# Tuning a minibinder against a putative phage abortive infection protein

The target is a putative phage abortive infection protein from Coprobacter, possibly just one domain of it. The site combines a largely hydrophobic helical surface with neighboring loops, and the binder is a helical protein of 93 residues.

Target sequence: MVFYGGHQSKSGYYFRHIYRTIKYIDECPYLDFQQKKSYAKMYRAQLTTYEQALFFFNSMSSLGKPWREKKENKKYLIEKYELIKNIPPRFLGEIDVKDFYSEMEYKF

Starting binder: MRKFDEYFDELLSIFASAMKSVGGSPEEIVDSLAQTFEVILEQVEKESKELIENSDSEEEKEEYEEALEFVYEFVDAQIEFLAFYLEKKEKKQ

Predicted complex (target, then binder):
Amino acid sequence: MVFYGGHQSKSGYYFRHIYRTIKYIDECPYLDFQQKKSYAKMYRAQLTTYEQALFFFNSMSSLGKPWREKKENKKYLIEKYELIKNIPPRFLGEIDVKDFYSEMEYKF
Amino acid sequence: MRKFDEYFDELLSIFASAMKSVGGSPEEIVDSLAQTFEVILEQVEKESKELIENSDSEEEKEEYEEALEFVYEFVDAQIEFLAFYLEKKEKKQ
């Protein structure tokens, strides 16, 4: 069996990895915003469709609460780097991502 | 590889059906989804063990192990999202 001991039993491993990567780009002192946005776009392009779906699910759930709280400015990162807008609608099966996508834009 | 894509597509299809449920409380709907996912996870684990045992290389074994870990996180994310979504839907009413 494929469970890796003390680190992979924690929910949100891949979601937190995405967050840390974007945060690293955002906080880089040697990049201007256009460069940061370009790197974030390149990173998004390397995610599999299923990793993008995972991010969508977690961004709207309780695991995504830090991303949505203005105090920690993490909701800002989702909007700043357009992390949700590029998730393919059809990839989520019968779910109409446009309905959720519209709510997220208004509720950020 | 393609086998895991089939698992993810099945999980998404089942999730979409749970979102369309019209009977039961949010808690009951989420619990039903979780029970269905447990059944699927047992099959995924069984088939993953077979893939690992039949693998020709340590790199391939590691890829299957990582894919299985992603399946667990994908399932947890879907359940957590559904619970959040249904709670919000109830508050609007």
């Amino acid at each position: 069996m494929v469970f890796y001991g003390g680190h992979q039993s924690k929910s949100g491993y891949y979601f937190r990895h995405i967050y840390r990567t974007i945060k690293y780009i955002d906080e880089c002192p040697y990049l201007d915003f256009q460069q940061k946005k370009s790197y974030a776009k390149m990173y998004r392009a390397q995610l599999t469709t299923y990793e993008q779906a995972l991010f969508f699910f977690n961004s709207m759930s309780s695991l995504g609460k830090p991303w949505r709280e203005k105090k920690e400015n993490k909701k800002y990162l989702i909007e700043k780097y357009e992390l949700i807008k590029n998730i393919p609608p059809r990839f989520l099966g019968e779910i109409d991502v446009k309905d959720f996508y519209s709510e997220m834009e208004y509720k950020f | 590889m393609r086998k895991f894509d089939e698992y993810f597509d099945e999980l998404l299809s089942i999730f979409a059906s749970a979102m369309k449920s019209v009977g039961g409380s949010p808690e009951e709907i989420v619990d039903s989804l979780a029970q269905t996912f447990e059944v699927i996870l047992e099959q995924v684990e069984k088939e993953s063990k077979e893939l690992i045992e039949n693998s020709d290389s340590e790199e391939e074994k590691e890829e299957y192990e990582e894919a299985l870990e992603f399946v667990y996180e994908f399932v947890d994310a879907q359940i957590e999202f559904l619970a959040f979504y249904l709670e919000k839907k109830e508050k609007k009413q």

Every structure and binding effect here is a model's prediction, not an experimental finding.

## F37H

Problem: What does histidine do in place of this phenylalanine in binder helix 2?

Solution: Predicted binding is essentially unchanged, so the starting design remains the running best. F37 has no consistent target contact, and H37 only grazes target Y4. Binder E80 loses its hydrogen bond to target S62, at little apparent cost.

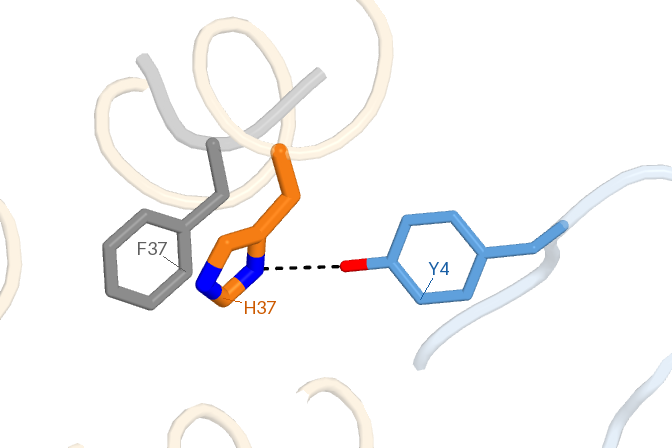
F37H near target Y4, with the old side chain gray, the new one orange and target residues blue. Here and below, any dashes link polar atoms that lie close in one sampled model; a bond that most other predictions lack is treated as absent in the text.

## E69D

Problem: Does shortening an acidic side chain in helix 3 matter?

Solution: E69D is predicted to strengthen binding and becomes the running best. E69 has no stable partner on the target, whereas D69 forms a salt bridge with target K10. The shorter side chain probably positions the same charge more favorably.

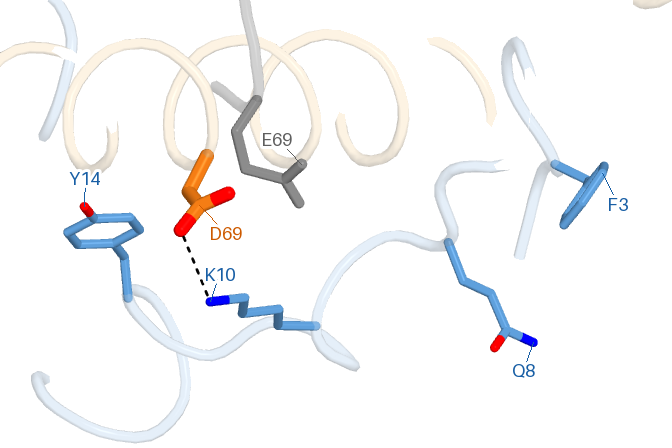
E69D with target F3, Q8, K10 and Y14.

## D9L

Problem: Can leucine replace this aspartate in helix 1?

Solution: Computed binding goes down sharply, and the mutant has no reliable placement on the target. D9 hydrogen-bonds to target Y50, which leucine's side chain cannot do. That loss may contribute.

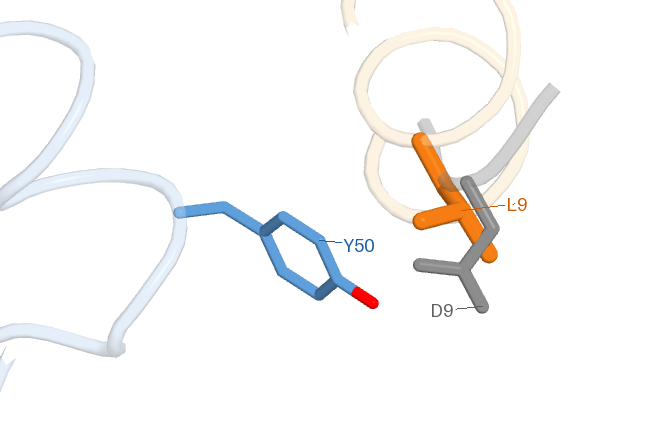
D9L beside target Y50.

## E38I/I79Y/E80F/K88P

Problem: How do one substitution in helix 2 and three in helix 3 fare together?

Solution: The mutant comes out far behind in the prediction, without a dependable bound structure. Beforehand, E38 rests on target Y4, I79 and E80 make only glancing contacts, and K88 makes no lasting one. Proline could disrupt helix 3, but its effect is not isolated.

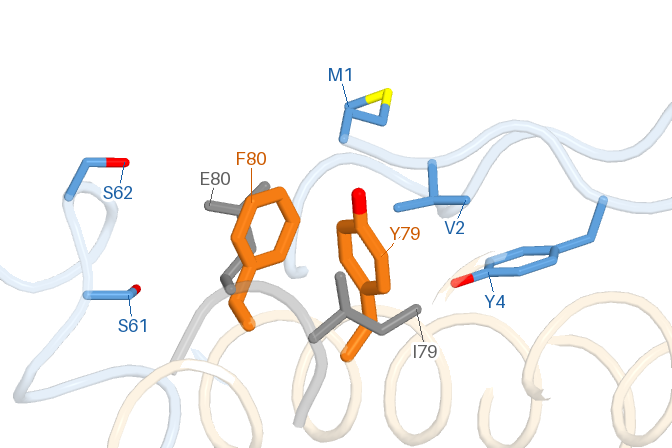
I79Y and E80F, overlaid on the earlier pose, with target M1, V2, Y4, S61 and S62.

## F81L

Problem: What happens when this helix 3 phenylalanine becomes leucine?

Solution: Predicted binding is much weaker, and the model cannot dock the mutant convincingly. F81 nestles among target F56, F57, M60, I95 and F100. Leucine is also hydrophobic, but probably fills this aromatic-rich pocket less well than a broad ring.

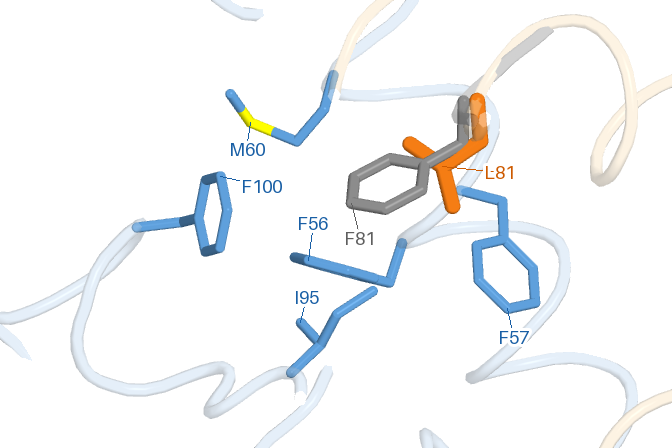
F81L, overlaid on the earlier pose, among target F56, F57, M60, I95 and F100.

## F74Y

Problem: What does an added hydroxyl do at this helix 3 position?

Solution: F74Y underperforms in silico. F74 lies against target A53, L54 and F57, while Y74 keeps only the latter two. Binder L12 also trades target Y50 for L92. The hydroxyl may fit poorly in this nonpolar patch.

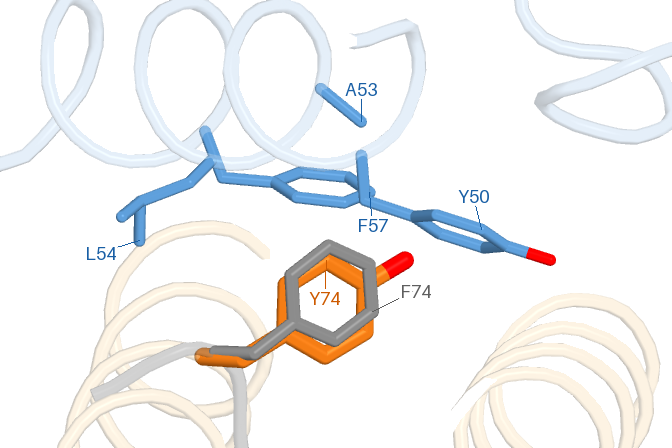
F74Y with target Y50, A53, L54 and F57.

## L12F

Problem: How does a larger hydrophobic residue fare in helix 1?

Solution: L12F is predicted to weaken binding greatly, leaving the docking uncertain. L12 sits among target Y50, F57 and F91, where a rigid ring may not fit as leucine does.

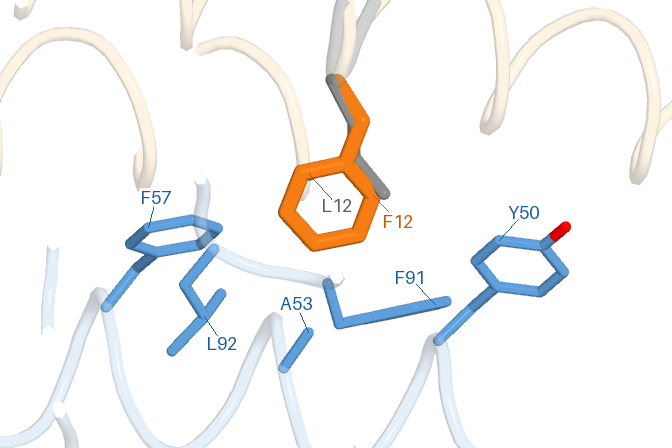
L12F, overlaid on the earlier pose, with target Y50, A53, F57, F91 and L92.

## D5L

Problem: What follows from making this early helix 1 position nonpolar?

Solution: Computed binding goes down. Both D5 and L5 lean on target Y50, and binder D76 gains contact with target V2. These contacts do not explain the decline.

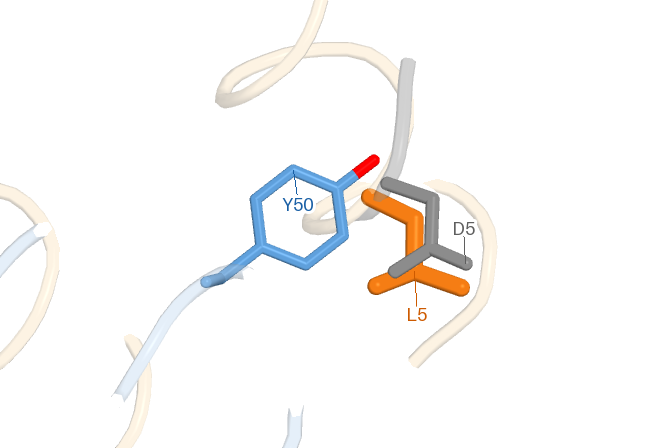
D5L beside target Y50.

## L12E/E38I/F70M/F81L

Problem: What is the combined effect of substitutions across all three helices?

Solution: The mutant underperforms badly in silico and has no credible bound arrangement. It alters E38 beside target Y4, puts charge in L12's aromatic surroundings, and removes the F70 ring from target Y14, Y50, E51 and L54. F81L, already very costly alone, could be enough to explain the result.

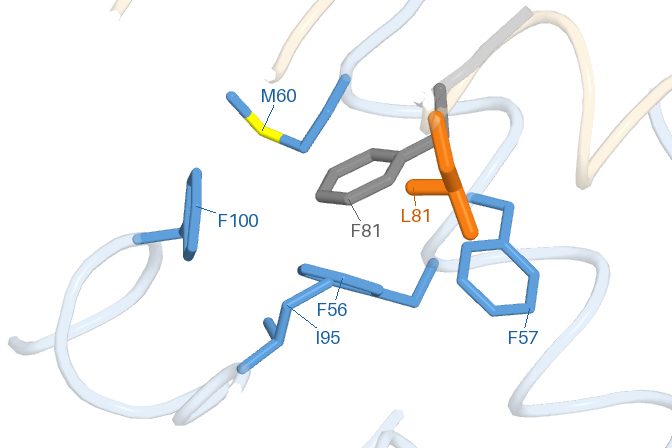
F81L from this mutant, overlaid on the earlier pose, with target F56, F57, M60, I95 and F100.

## E73D/D76N/E80H/F81A

Problem: How does helix 3 respond to these four substitutions?

Solution: Predicted binding is weaker. E73 hydrogen-bonds to the backbone of target Y13, Y14 and F15, whereas D73 bonds to that of S11. N76 remains peripheral, H80 settles against target S61, and A81 retains only target F57 from the pocket. Binder D9 and E66 also lose hydrogen bonds. The contacts leave open why this mutant suffers less than F81L.

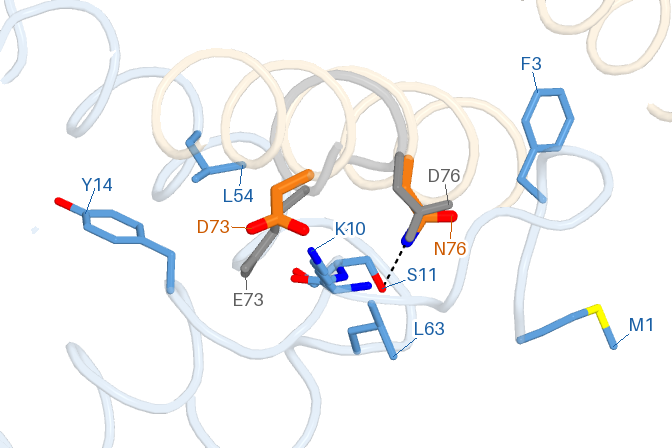
E73D and D76N with target residues including K10, S11, Y14 and L54.

## Y85L

Problem: Can leucine stand in for this tyrosine late in helix 3?

Solution: Computed binding drops steeply, and no trustworthy complex emerges. Y85 rests against target F100, so this ring-to-ring contact may matter despite involving a single partner.

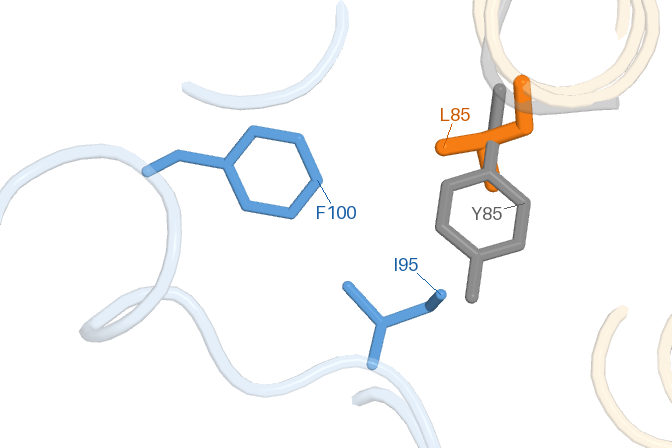
Y85L near target I95 and F100.

## L12I/L41N/F74M/F81M

Problem: What if three hydrophobic residues change shape and another turns polar?

Solution: The mutant comes out far behind in the prediction, its position unresolved. L12, F74 and F81 all meet target F57 in the running best, while L41 meets target Y4. Keeping hydrophobicity around F57 may not suffice, though no single substitution can be blamed.

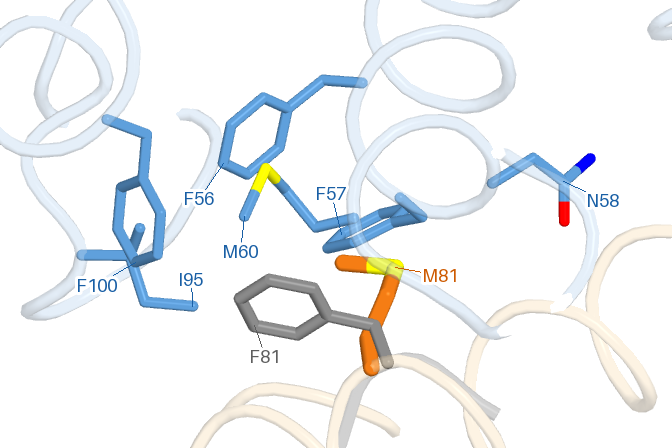
F81M, overlaid on the earlier pose, with target residues including F56, F57, M60 and F100.

## L12F/Y72L/F74W/A77Y

Problem: How do three larger side chains and one smaller one combine?

Solution: Predicted binding is far weaker, with no convincing docking. Y72L removes a ring from target H7. The others add bulk around target F57, which even small A77 brushes. Crowding is plausible, but L12F alone may account for the loss.

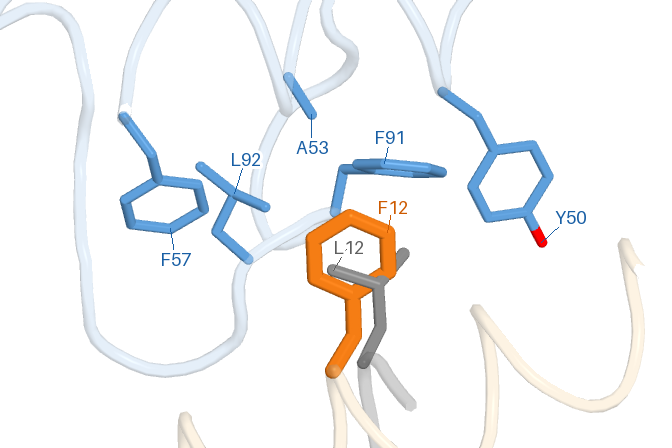
L12F from this mutant with target Y50, A53, F57, F91 and L92.

## D5N/F15I/E38Q/F81R

Problem: What results from removing two acids and replacing two phenylalanines?

Solution: Computed binding falls heavily, and the binder's placement becomes unreliable. Originally D5 contacts target Y50, F15 contacts target F57, and E38 contacts target Y4. Charged arginine seems ill suited to F81's hydrophobic pocket, although the substitutions cannot be separated.

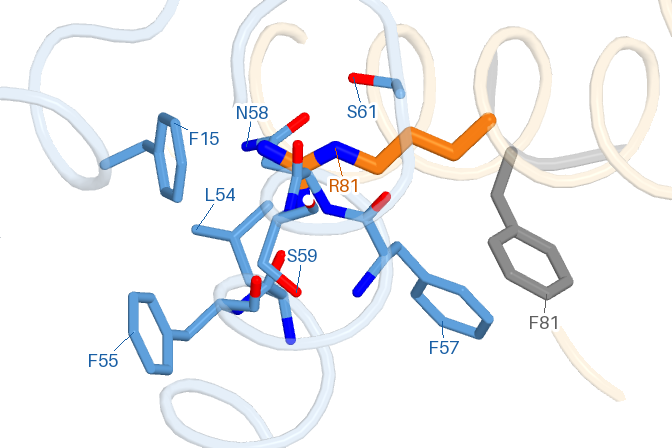
F81R, overlaid on the earlier pose, with target residues including L54, F57, N58 and S61.

## D5Q/F15L/L41K/K88R

Problem: What results from two substitutions in helix 1 and one in each other helix?

Solution: The mutant strongly outperforms in silico and becomes the running best, retaining E69D. Q5 hydrogen-bonds to target Y50, where D5 only packed. L15 keeps F15's contact with target F57 and adds I95. K41 gives up L41's contact with target Y4, and R88 newly skims target M60 and F100.

The binder also shifts. Its F8, L12 and A16 gain target F91, L92 and E94, respectively, while D9 and L12 lose target Y50 and E66 loses its backbone hydrogen bond to target Y14. The D9 bond is thus dispensable here. Closer seating against the F91–I95 loop may explain the gain, but credit belongs to the whole set.

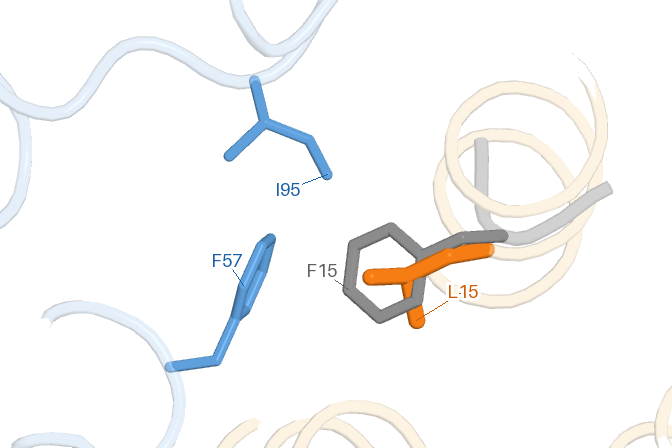
F15L with target F57 and I95, the old binder overlaid on the new pose.

## F70Y

Problem: How is a hydroxyl received on this helix 3 ring?

Solution: F70Y is predicted to weaken binding. F70 contacts target Y50 and L54, whereas Y70 contacts Y50 and E51. New contacts from binder F74 to target Y50 and binder D76 to target H7 apparently do not make up for leaving hydrophobic L54.

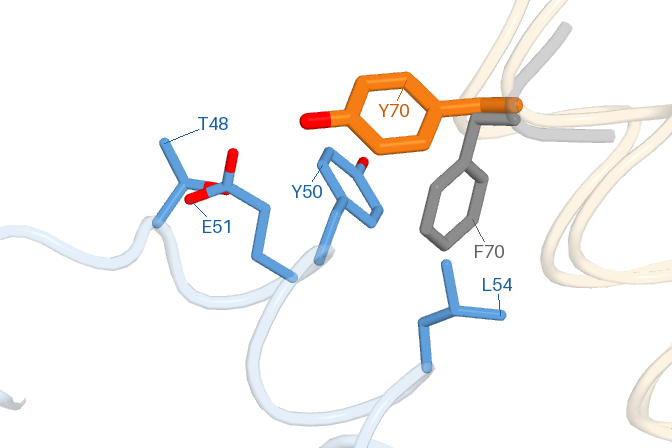
F70Y with target T48, Y50, E51 and L54.

## F74I

Problem: What does a branched aliphatic side chain do at position 74?

Solution: The mutant comes out behind in the prediction. Like tyrosine earlier, isoleucine keeps target L54 and F57 but loses A53. Phenylalanine's shape seems to suit all three together.

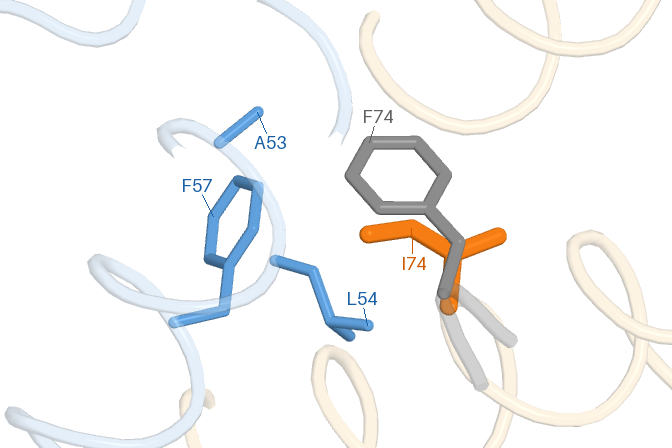
F74I with target A53, L54 and F57.

## M19Q/K20I/Y72F/D76N

Problem: How do paired substitutions in helices 1 and 3 fare?

Solution: Predicted binding is much weaker, and the model settles on no reliable complex. M19 lies against target I95, K20 forms a salt bridge with target E94, Y72 meets target H7, and D76 lacks a regular partner. Making position 19 polar and position 20 uncharged could loosen the hold on the loop, but neither is tested alone.

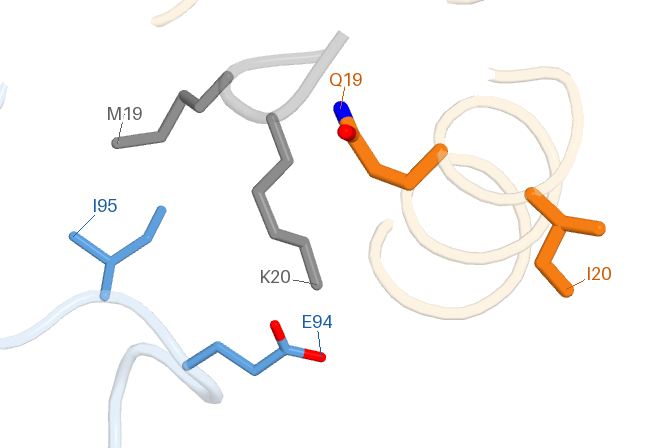
M19Q and K20I, overlaid on the earlier pose, with target E94 and I95.

## What the predictions favor

The best design carries D5Q/F15L/L41K/E69D/K88R and comes out far ahead of the start in the prediction, with a confidently modelled interface.

Final binder: MRKFQEYFDELLSILASAMKSVGGSPEEIVDSLAQTFEVIKEQVEKESKELIENSDSEEEKEEYEEALDFVYEFVDAQIEFLAFYLERKEKKQ

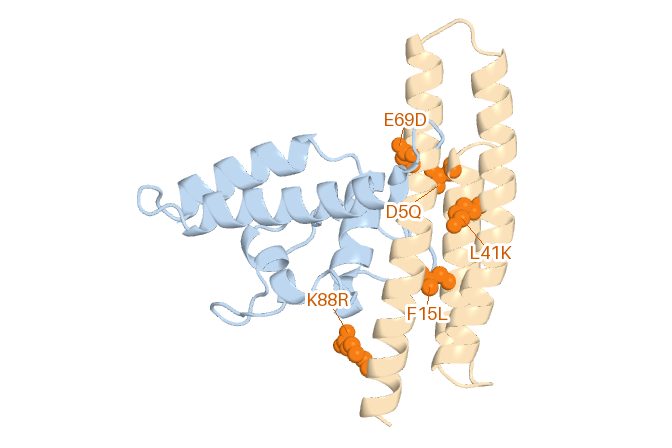
The final complex, with the target pale blue, the binder pale orange and the substituted side chains as orange spheres.

The predictions favor a closely fitted hydrophobic core around target F57. Single substitutions support keeping binder L12, phenylalanine at 70 and 74 over target L54, F81 in the F56/F57/M60/F100 pocket, and Y85 against target F100.

Around that core, the best design matches binder Q5 to target Y50, L15 and M19 to target I95, K20 to target E94, and E73 to the target backbone, though none of these is tested alone. Aspartate is favored over glutamate at binder position 69, although its salt bridge to target K10 is not evident in the final complex.

The predictions argue against leucine at binder positions 5 and 9, phenylalanine at 12, added hydroxyls at 70 and 74, and aliphatic replacements for the rings at 74, 81 and 85. This target appears to want the right shape as well as hydrophobicity, with polar partners at the edges.